# Designing a minibinder against ribosomal RNA-processing protein 40

The target is ribosomal RNA-processing protein 40 from Mesangiospermae.

Target sequence: MENKQSSSPASFVDSTVVPGDVVLDLSSMTNQTIKLGGGLRQDCDAISATKAGTLRFSKPNKYWIESSQKRYVPCVEDTILGIVVDSKADNFLIDIKGPAMGFLPVLAFEGGTRRNIPKFEVGTLLYLRVVKANFGMNPELSCTDASGKAAEFGPLKDGYMFETSTGLLRKLLSSPACPVLEALGKKLSFEIAVGLNGRVWVNAASPDTIVVVANAIMNSECLSGAQQIIMVDHLLKNIQ

Starting binder: DDDDSFEDFLRQFREFLERVERGDEDVERVRGSYRMRLPDLDDGFDTFIEQEADLVYDRRTNLYRIRLRSFPDILRR

This is the structural model for those sequences.
């Protein structure tokens, strides 16, 4: 039982927390119903913060972390999902959920030449790599890997996009593999592109598969690894 | 089962997709919600997932967006 003292929810409300902080201890709570919103995860009797921010409470029983960081901060070599917002002569302007737009040079594609410049409409979803991320400047993006190959970068079509916390998505991509993705991959066939900017794209033959994958990923933020496996099993019972 | 089930959530989204496929231009989104009980692991507590999401279709990009409206609630009995 982890926390230094029995946690009273009131003693942590409006306090600043960082990822890993234990903010609630459920072992001392009986006959109570609490709701845990964004930024909190249950692991047995401990509730931990999964992102930095301020612990908030809403009557009668809901807690969540109000994040101090609302925007993605680009880092070189991040893989992200961007949305085209404008097309200019030498580059595309890309919404990356950051403080500034990214720019994607028109030649930043495998085999790119002035004669084969892609035509992306506004709203096109792209899987991208961050190649330059200087503070105070618009980040530079590419649809190639470090060796200049397209790999899996480029436009994403026919799928479903959803947004969740950047912290969750970093955990999804960490090693060892996150339990939710491992459980899904054992039973379902789907394509996924995870953007460290908080966007995920999923495609599969069945819409049910896509919806299950999206919900499993989004539900996993507040769950322990064991609960993630059980949650996936429950969602999968609904696929024909 | 007496709550908004995940099965009903899927059915609502499936019906939305069928309308979009038929070319119904008046349909841009559907909202669904569900509540799902997880078995207790170690401690006798009831854990529920309560979720609300929109499925939105963008005709310009032929891309669907699933937007989470609430995070899962953990209900301790």
């Amino acid at each position: 039982m982890e926390n230094k003292q029995s946690s009273s929810p009131a003693s942590f409300v409006d306090s600043t927390v960082v990822p890993g902080d234990v903010v609630l201890d459920l072992s001392s709570m009986t006959n109570q119903t609490i709701k845990l919103g964004g930024g909190l995860r249950q692991d047995c009797d401990a509730i931990s913060a999964t992102k930095a921010g301020t612990l908030r409470f809403s009557k009668p029983n809901k807690y969540w972390i109000e994040s101090s960081q609302k925007r993605y901060v680009p880092c070189v070599e991040d893989t992200i999902l961007g949305i085209v917002v404008d097309s200019k002569a030498d580059n595309f302007l890309i919404d990356i959920k950051g403080p500034a737009m990214g720019f994607l040079p028109v030649l930043a594609f495998e085999g790119g030449t002035r004669r084969n410049i892609p035509k992306f409409e506004v709203g096109t979803l792209l899987y991208l790599r961050v190649v330059k991320a200087n503070f105070g400047m618009n980040p530079e993006l590419s649809c190639t890997d470090a060796s200049g190959k397209a790999a899996e970068f480029g436009p994403l079509k026919d799928g479903y996009m959803f947004e969740t916390s950047t912290g969750l998505l970093r955990k999804l991509l960490s090693s060892p593999a996150c339990p939710v993705l491992e459980a899904l991959g054992k039973k379902l066939s789907f394509e996924i592109a995870v953007g460290l900017n908080g966007r995920v794209w999923v495609n599969a033959a069945s819409p049910d598969t896509i919806v299950v994958v999206a919900n499993a990923i989004m539900n996993s933020e507040c769950l322990s690894g064991a609960q993630q496996i059980i949650m996936v099993d429950h969602l999968l019972k609904n696929i024909q | 089962d007496d709550d908004d089930s995940f099965e009903d959530f899927l059915r609502q989204f499936r019906e939305f997709l069928e309308r979009v496929e038929r070319g119904d231009e008046d349909v841009e989104r559907v909202r669904g919600s569900y509540r799902m009980r997880l078995p207790d692991l170690d401690d006798g507590f009831d854990t529920f997932i309560e979720q609300e999401a929109d499925l939105v279709y963008d005709r310009r990009t032929n891309l669907y967006r699933i937007r989470l409206r609430s995070f899962p609630d953990i209900l301790r009995r």

All structures and binding outcomes here are computed predictions, not assay measurements.

## 1. R14Y

Q: Arg14, in the binder's helix, forms a salt bridge with target Asp208. What does R14Y do?

A: Predicted binding is far weaker, and the variant has no reliable docked position. Tyrosine is bulky and uncharged, so the likely cause is a lost charge pairing, perhaps compounded by a poor fit. The starting design remains the parent.

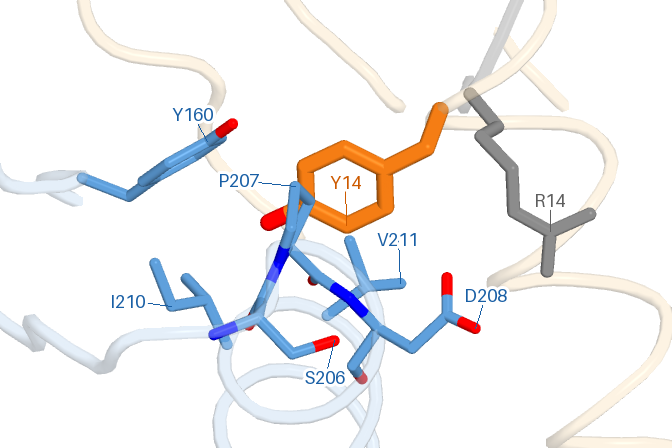
R14Y near target Asp208, overlaid on the parent's pose, with the old side chain gray, the new one orange and target residues blue. Throughout, dashed lines are the polar contacts of just the one model drawn; only those that persist from model to model count as bonds in the text.

## 2. Y34L and P39W

Q: Tyr34, on the binder's first strand, hydrogen-bonds to target Asn215 and Asn219, while Pro39, in a loop, rests against target Ile230 and His234. How do Y34L and P39W fare together?

A: The variant ranks far lower and is dropped. Its placement is too uncertain to assign contacts. Leucine lacks the hydrogen-bonding hydroxyl, and tryptophan puts a large ring where proline constrains the loop. Either could be responsible.

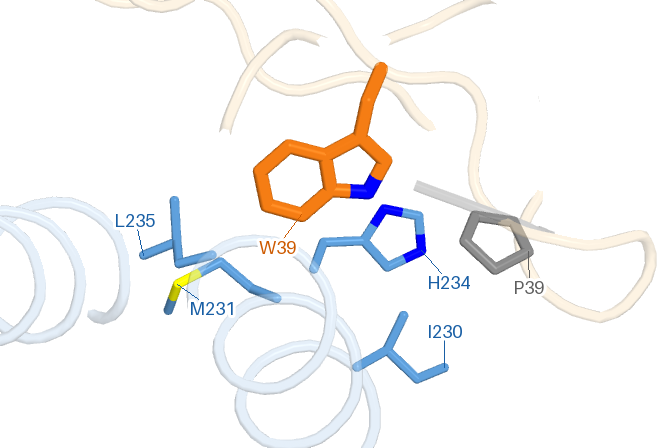
P39W near target Ile230 and His234, overlaid on the parent's pose.

## 3. L55F

Q: Leu55, on the binder's second strand, lies against target Tyr160. What happens with L55F?

A: Predicted affinity increases, and this variant becomes the parent. Phe55 itself makes no lasting target contact, but binder Phe13 now reaches target Tyr160 and Pro207, and binder Phe6 reaches Val211. Binder Arg76 loses its packing against Leu26. The larger ring may act indirectly, adjusting how the binder's helix sits.

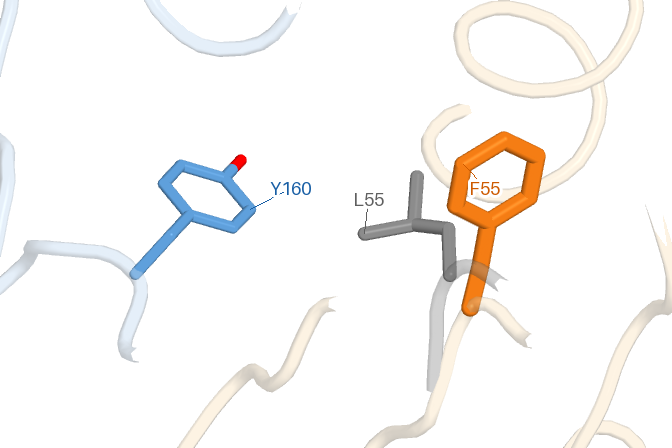
L55F beside target Tyr160.

## 4. E50V and Y64F

Q: Binder Glu50, on the second strand, forms a salt bridge with target Lys35. Binder Tyr64, on the third, touches target Tyr160 and shares a backbone hydrogen bond with Met161. What follows from E50V and Y64F?

A: Predicted binding is about the same, so the parent stays. Val50 has no persistent contact, and Phe64 keeps Tyr160 but loses the backbone bond. Binder Ile49, Gln51 and Thr61 add contacts that may compensate. Neither the salt bridge nor the hydroxyl appears essential.

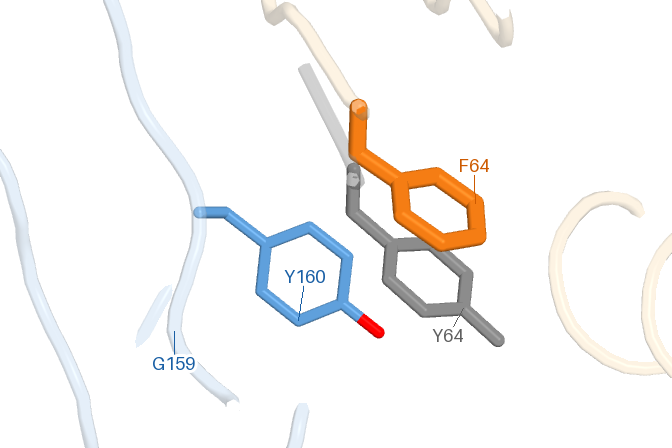
Y64F beside target Gly159 and Tyr160.

## 5. L41F and E50I

Q: Binder Leu41 sits in a loop against target Gln227 and Ile230, and binder Glu50 pairs with Lys35. What comes of L41F with E50I?

A: Predicted affinity decreases sharply, with no dependable model of the complex, and neither replacement is kept. Because the similar valine is tolerated at position 50, suspicion falls on Phe41, whose rigid ring may not fit against the target helix. This pair cannot prove it.

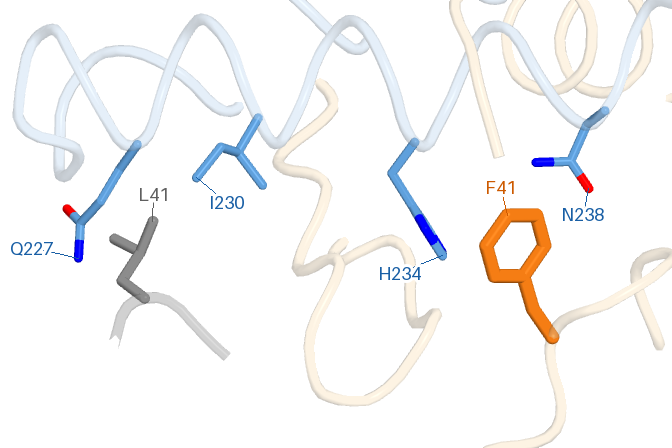
L41F near target Gln227 and Ile230, overlaid on the parent's pose.

## 6. L38S and F71H

Q: In separate binder loops, Leu38 contacts target Met231 and Phe71 contacts target Gly37. How does the design respond to L38S and F71H?

A: It ranks lower, and the parent stands. Ser38 only grazes Met231 and His234, His71 still meets Gly37, and binder Glu50 loses its salt bridge. Reduced hydrophobic cover over Met231 is a plausible cause, though the more polar ring at 71 may contribute.

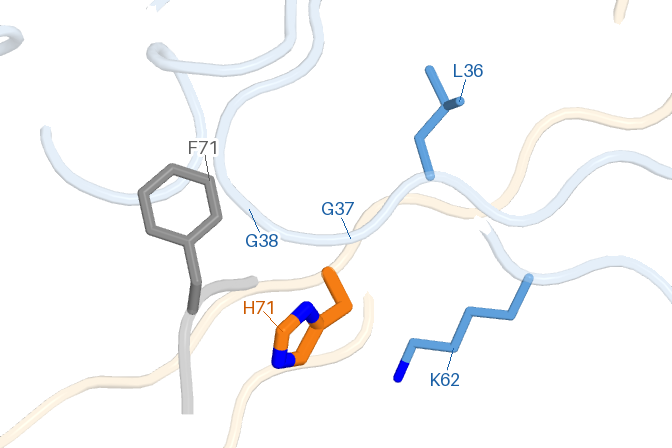
F71H near target Gly37 and Lys62, with the parent overlaid on the variant's pose.

## 7. L10P and T61S

Q: Leu10, in the binder's helix, touches target Asp208, Val211 and Asn238, and binder loop residue Thr61 touches Gly123. What do L10P and T61S do?

A: Predicted binding is much weaker, so both are discarded. Ser61 retains Gly123, whereas Pro10 merely brushes Asp208. Proline is the likelier culprit: it removes leucine's packing and cannot donate the backbone hydrogen bond a helix needs.

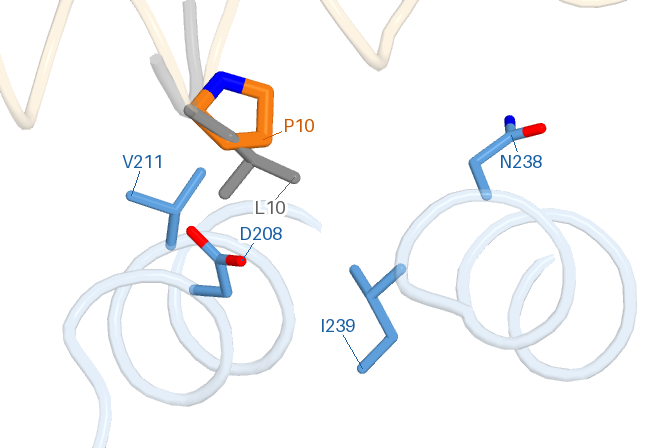
L10P near target Asp208, Val211 and Asn238.

## 8. Y34V

Q: Binder Tyr34 lies against target Asn215 and hydrogen-bonds to it and Asn219. What is the effect of Y34V alone?

A: Predicted affinity decreases, and the parent keeps its tyrosine. Val34 holds no regular target contact, and binder Ile49 loses Asn219, although binder Asp73 gains a salt bridge with Lys35. As with the earlier leucine, a shorter nonpolar side chain seems unable to serve these asparagines.

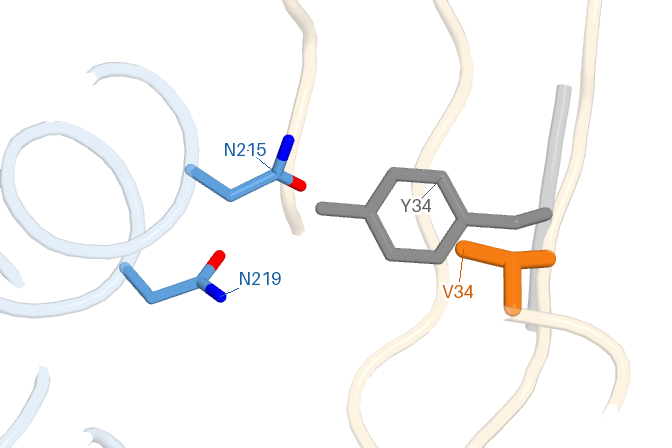
Y34V beside target Asn215 and Asn219.

## 9. L75R

Q: Leu75, on the binder's fourth strand, rests on target Thr33. How does L75R compare?

A: The ranking is essentially unchanged, and the replacement is not carried forward. Arg75 still touches Thr33, and binder Gln51 adds contact with Asn215. Arginine's long aliphatic stem probably substitutes for leucine in this arrangement.

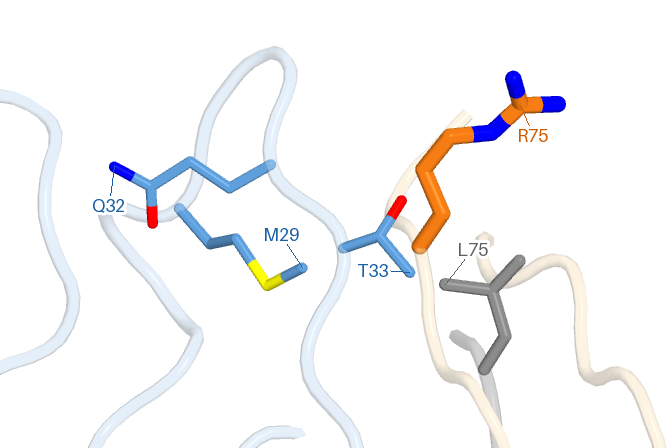
L75R near target Gln32 and Thr33, with the parent overlaid on the variant's pose.

## 10. I66M and D73L

Q: Binder Ile66, on the third strand, shares a backbone hydrogen bond with target Met161. Binder Asp73, on the fourth, has no stable target contact in the parent. What results from I66M and D73L?

A: Predicted binding is stronger, and both replacements enter the new parent. Met66 keeps the backbone bond and reaches target Val211 and Ala214. Leu73 nestles against target Leu36, Cys222 and Leu223 and forms a backbone hydrogen bond with Leu36. Elsewhere, binder Asp43 bonds to Gln42, Ile49 meets Leu223, and Phe71 meets Trp64.

Flexible methionine and nonpolar leucine both appear to cover hydrophobic surface that was underused, but their contributions cannot be separated.

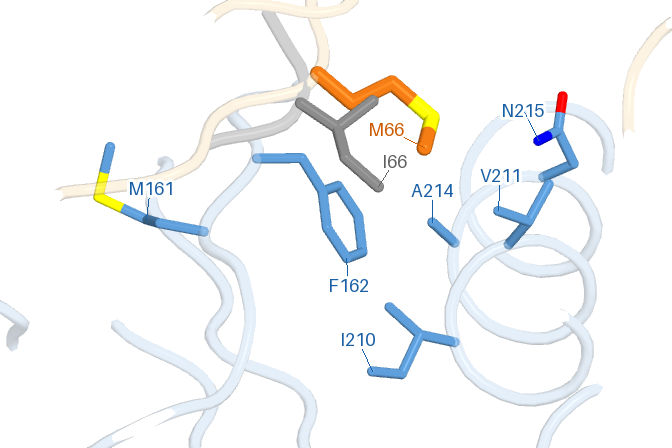
I66M near target Met161, Val211 and Ala214.

## 11. E50R

Q: Binder Glu50 still forms its salt bridge with target Lys35. What happens when E50R reverses the charge?

A: Predicted affinity holds about level, and the parent is retained. Arg50 finds no consistent partner, while other contacts are traded: binder Pro72, for example, gains Lys35 and Lys62, and Ile49 loses Leu223. As the valine variant also suggests, this salt bridge probably adds little.

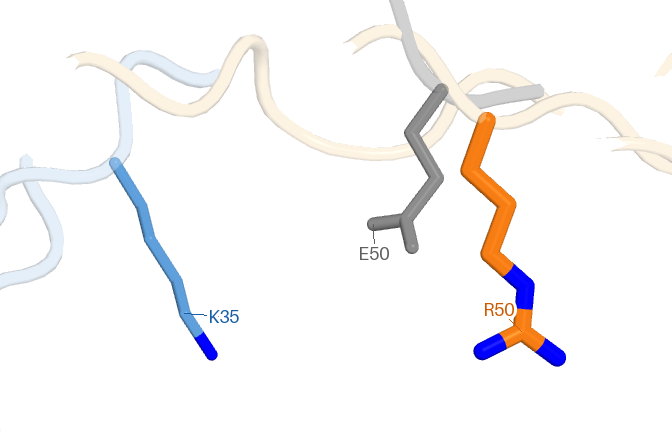
E50R beside target Lys35.

## 12. F6L and L75W

Q: Phe6, in the binder's helix, contacts target Val211, Val212, Asn215, Leu235 and Asn238. Binder Leu75 now touches target Ile34 and Gln42, with a backbone hydrogen bond to Ile34. How do F6L and L75W fare?

A: This variant ranks lower and is set aside. Leu6 keeps only Leu235 and Asn238, while Trp75 loses the backbone bond and just skims Asn31, Gln32 and Thr33. Leucine may underfill one site, and tryptophan may be too broad for the other. Either could explain the decline.

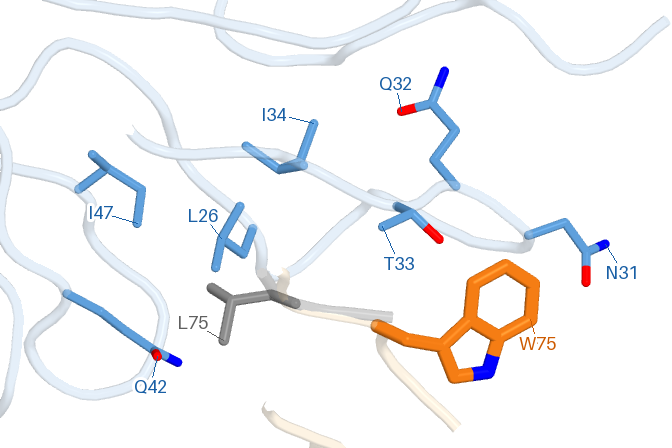
L75W near target Thr33, Ile34 and Gln42.

## 13. F9S and F13M

Q: Binder Phe9 and Phe13, a helical turn apart, both touch target Val211, and Phe13 also meets Tyr160 and Pro207. What do F9S and F13M bring?

A: Weaker predicted binding leaves the parent in place. Ser9 has no sustained contact, Met13 keeps only Val211, and binder Met66 loses Val211. Removing both rings probably loosens the hydrophobic cluster around that valine, though neither replacement is tested alone.

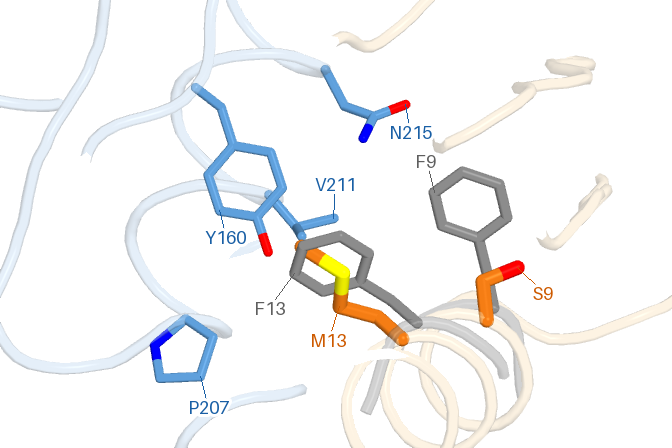
F13M and F9S near target Tyr160, Pro207 and Val211.

## 14. T61S

Q: Binder Thr61 touches target Gly123 from a loop. What does T61S do by itself?

A: Predicted binding hardly changes, and the parent keeps threonine. Ser61 makes the same contact, so the methyl group seems dispensable. This supports proline as the cause of the loss in variant 7.

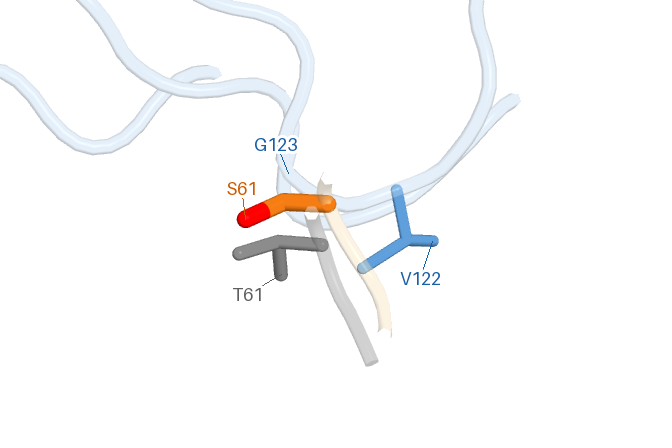
T61S beside target Val122 and Gly123.

## 15. L10P and F45M

Q: Binder Leu10 lies against target Asp208 and Val211, and binder loop residue Phe45 against target Leu26 and Met29. How does L10P fare alongside F45M?

A: The variant ranks far lower, and neither replacement is adopted. Pro10 touches Ile239 in place of leucine's partners, and Met45 keeps Leu26 but loses Met29. Both variants containing Pro10 fall steeply, which points to a distorted helix and leaves the effect of Met45 unclear.

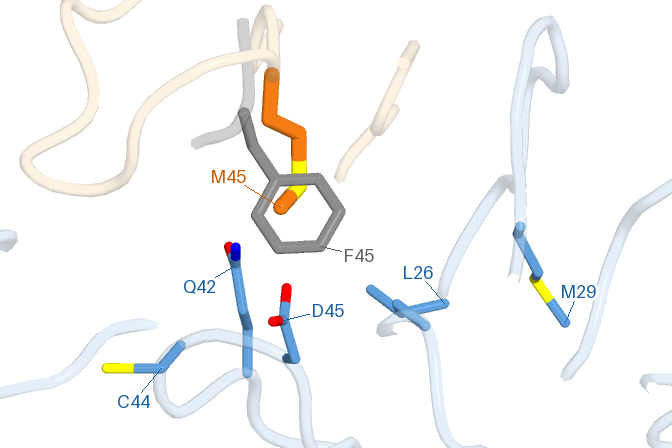
F45M near target Leu26 and Met29.

## 16. F6S and Y64F

Q: Binder Phe6 spans target Val211, Val212, Asn215, Leu235 and Asn238, while binder Tyr64 meets Tyr160 and bonds to the Met161 backbone. What follows from F6S with Y64F?

A: Predicted affinity decreases, so the parent is unchanged. Ser6 hydrogen-bonds to Asn238 but gives up the packing, and binder Asp4 gains a hydrogen bond to His234. Phe64 again keeps Tyr160 without the backbone bond. Since Y64F is tolerated in variant 4, the missing ring at position 6 is the likelier cause, and the new hydrogen bonds apparently cannot replace it.

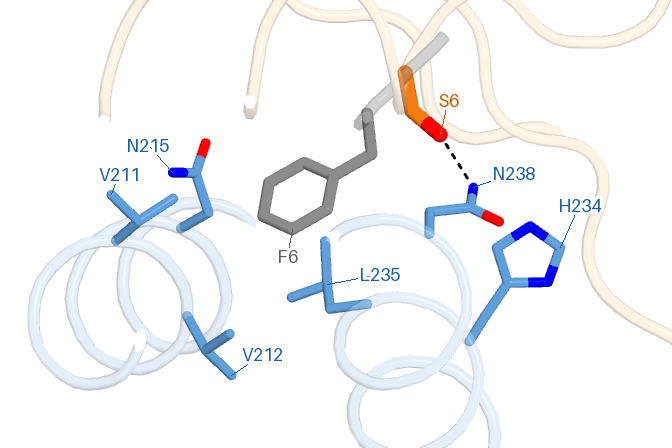
F6S near target Val211, Leu235 and Asn238.

## 17. R37F and L73Q

Q: Arg37, on the binder's first strand, only lightly touches target His234. Binder Leu73 contacts target Leu36, Cys222 and Leu223, with a backbone hydrogen bond to Leu36. What do R37F and L73Q do?

A: Predicted binding is weaker, and the parent is kept. Phe37 is as marginal as arginine, while Gln73 abandons leucine's contacts and rests on Lys35. A polar amide probably suits that hydrophobic patch poorly, although an effect of Phe37 cannot be excluded.

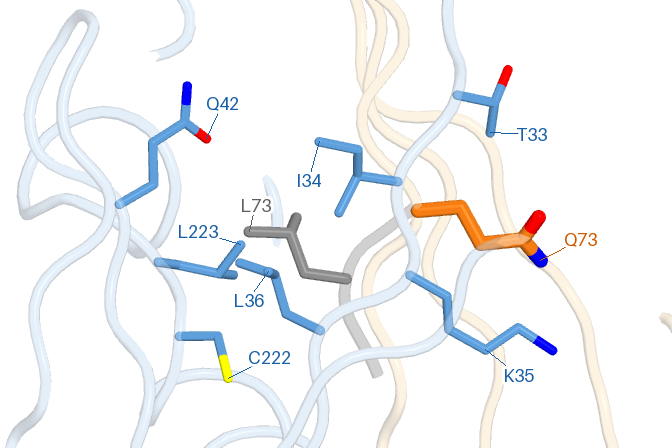
L73Q near target Leu36, Cys222 and Leu223.

## The best design and what the target favors

Variant 10 is the best overall. It carries L55F, I66M and D73L and ranks far higher than the start, with a confidently predicted interface.

Final binder: DDDDSFEDFLRQFREFLERVERGDEDVERVRGSYRMRLPDLDDGFDTFIEQEADFVYDRRTNLYRMRLRSFPLILRR

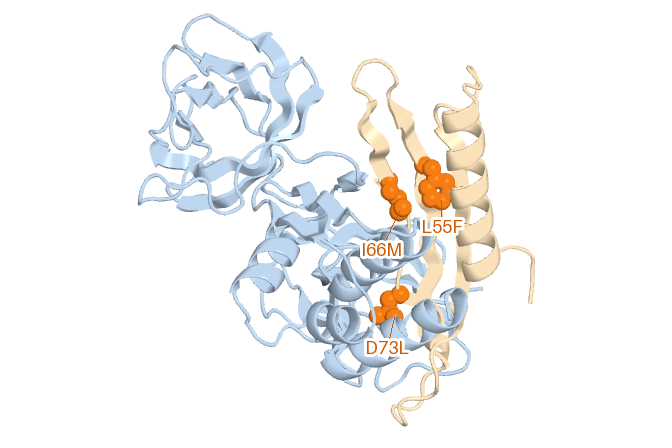
The final complex, with the target pale blue, the binder pale orange and side chains that differ from the start as orange spheres.

The predictions favor a hydrophobic face on the binder's helix around target Val211, with aromatic rings at positions 6, 9 and 13 and leucine at 10. Two polar residues also matter in these models: binder Arg14 pairing with target Asp208, and binder Tyr34 bonding to Asn215 and Asn219.

On the binder's strands, they favor phenylalanine at 55, apparently acting indirectly, and the combination of Met66 against target Val211 and Ala214 with Leu73 against Leu36, Cys222 and Leu223. Backbone hydrogen bonds to target Met161, Leu36 and Ile34 accompany this packing. Binder Leu38, Pro39 and Leu41 cover the target helix around Ile230 and Met231 and seem best retained, though each is changed only as part of a pair.

Binder positions 50 and 61 appear forgiving, as does the hydroxyl at 64. The predictions argue against proline at 10, tyrosine at 14 and smaller nonpolar residues at 34. With less certainty, they also discourage bulky rings at 39, 41 and 75, and polar side chains at 6, 9, 38 and 73.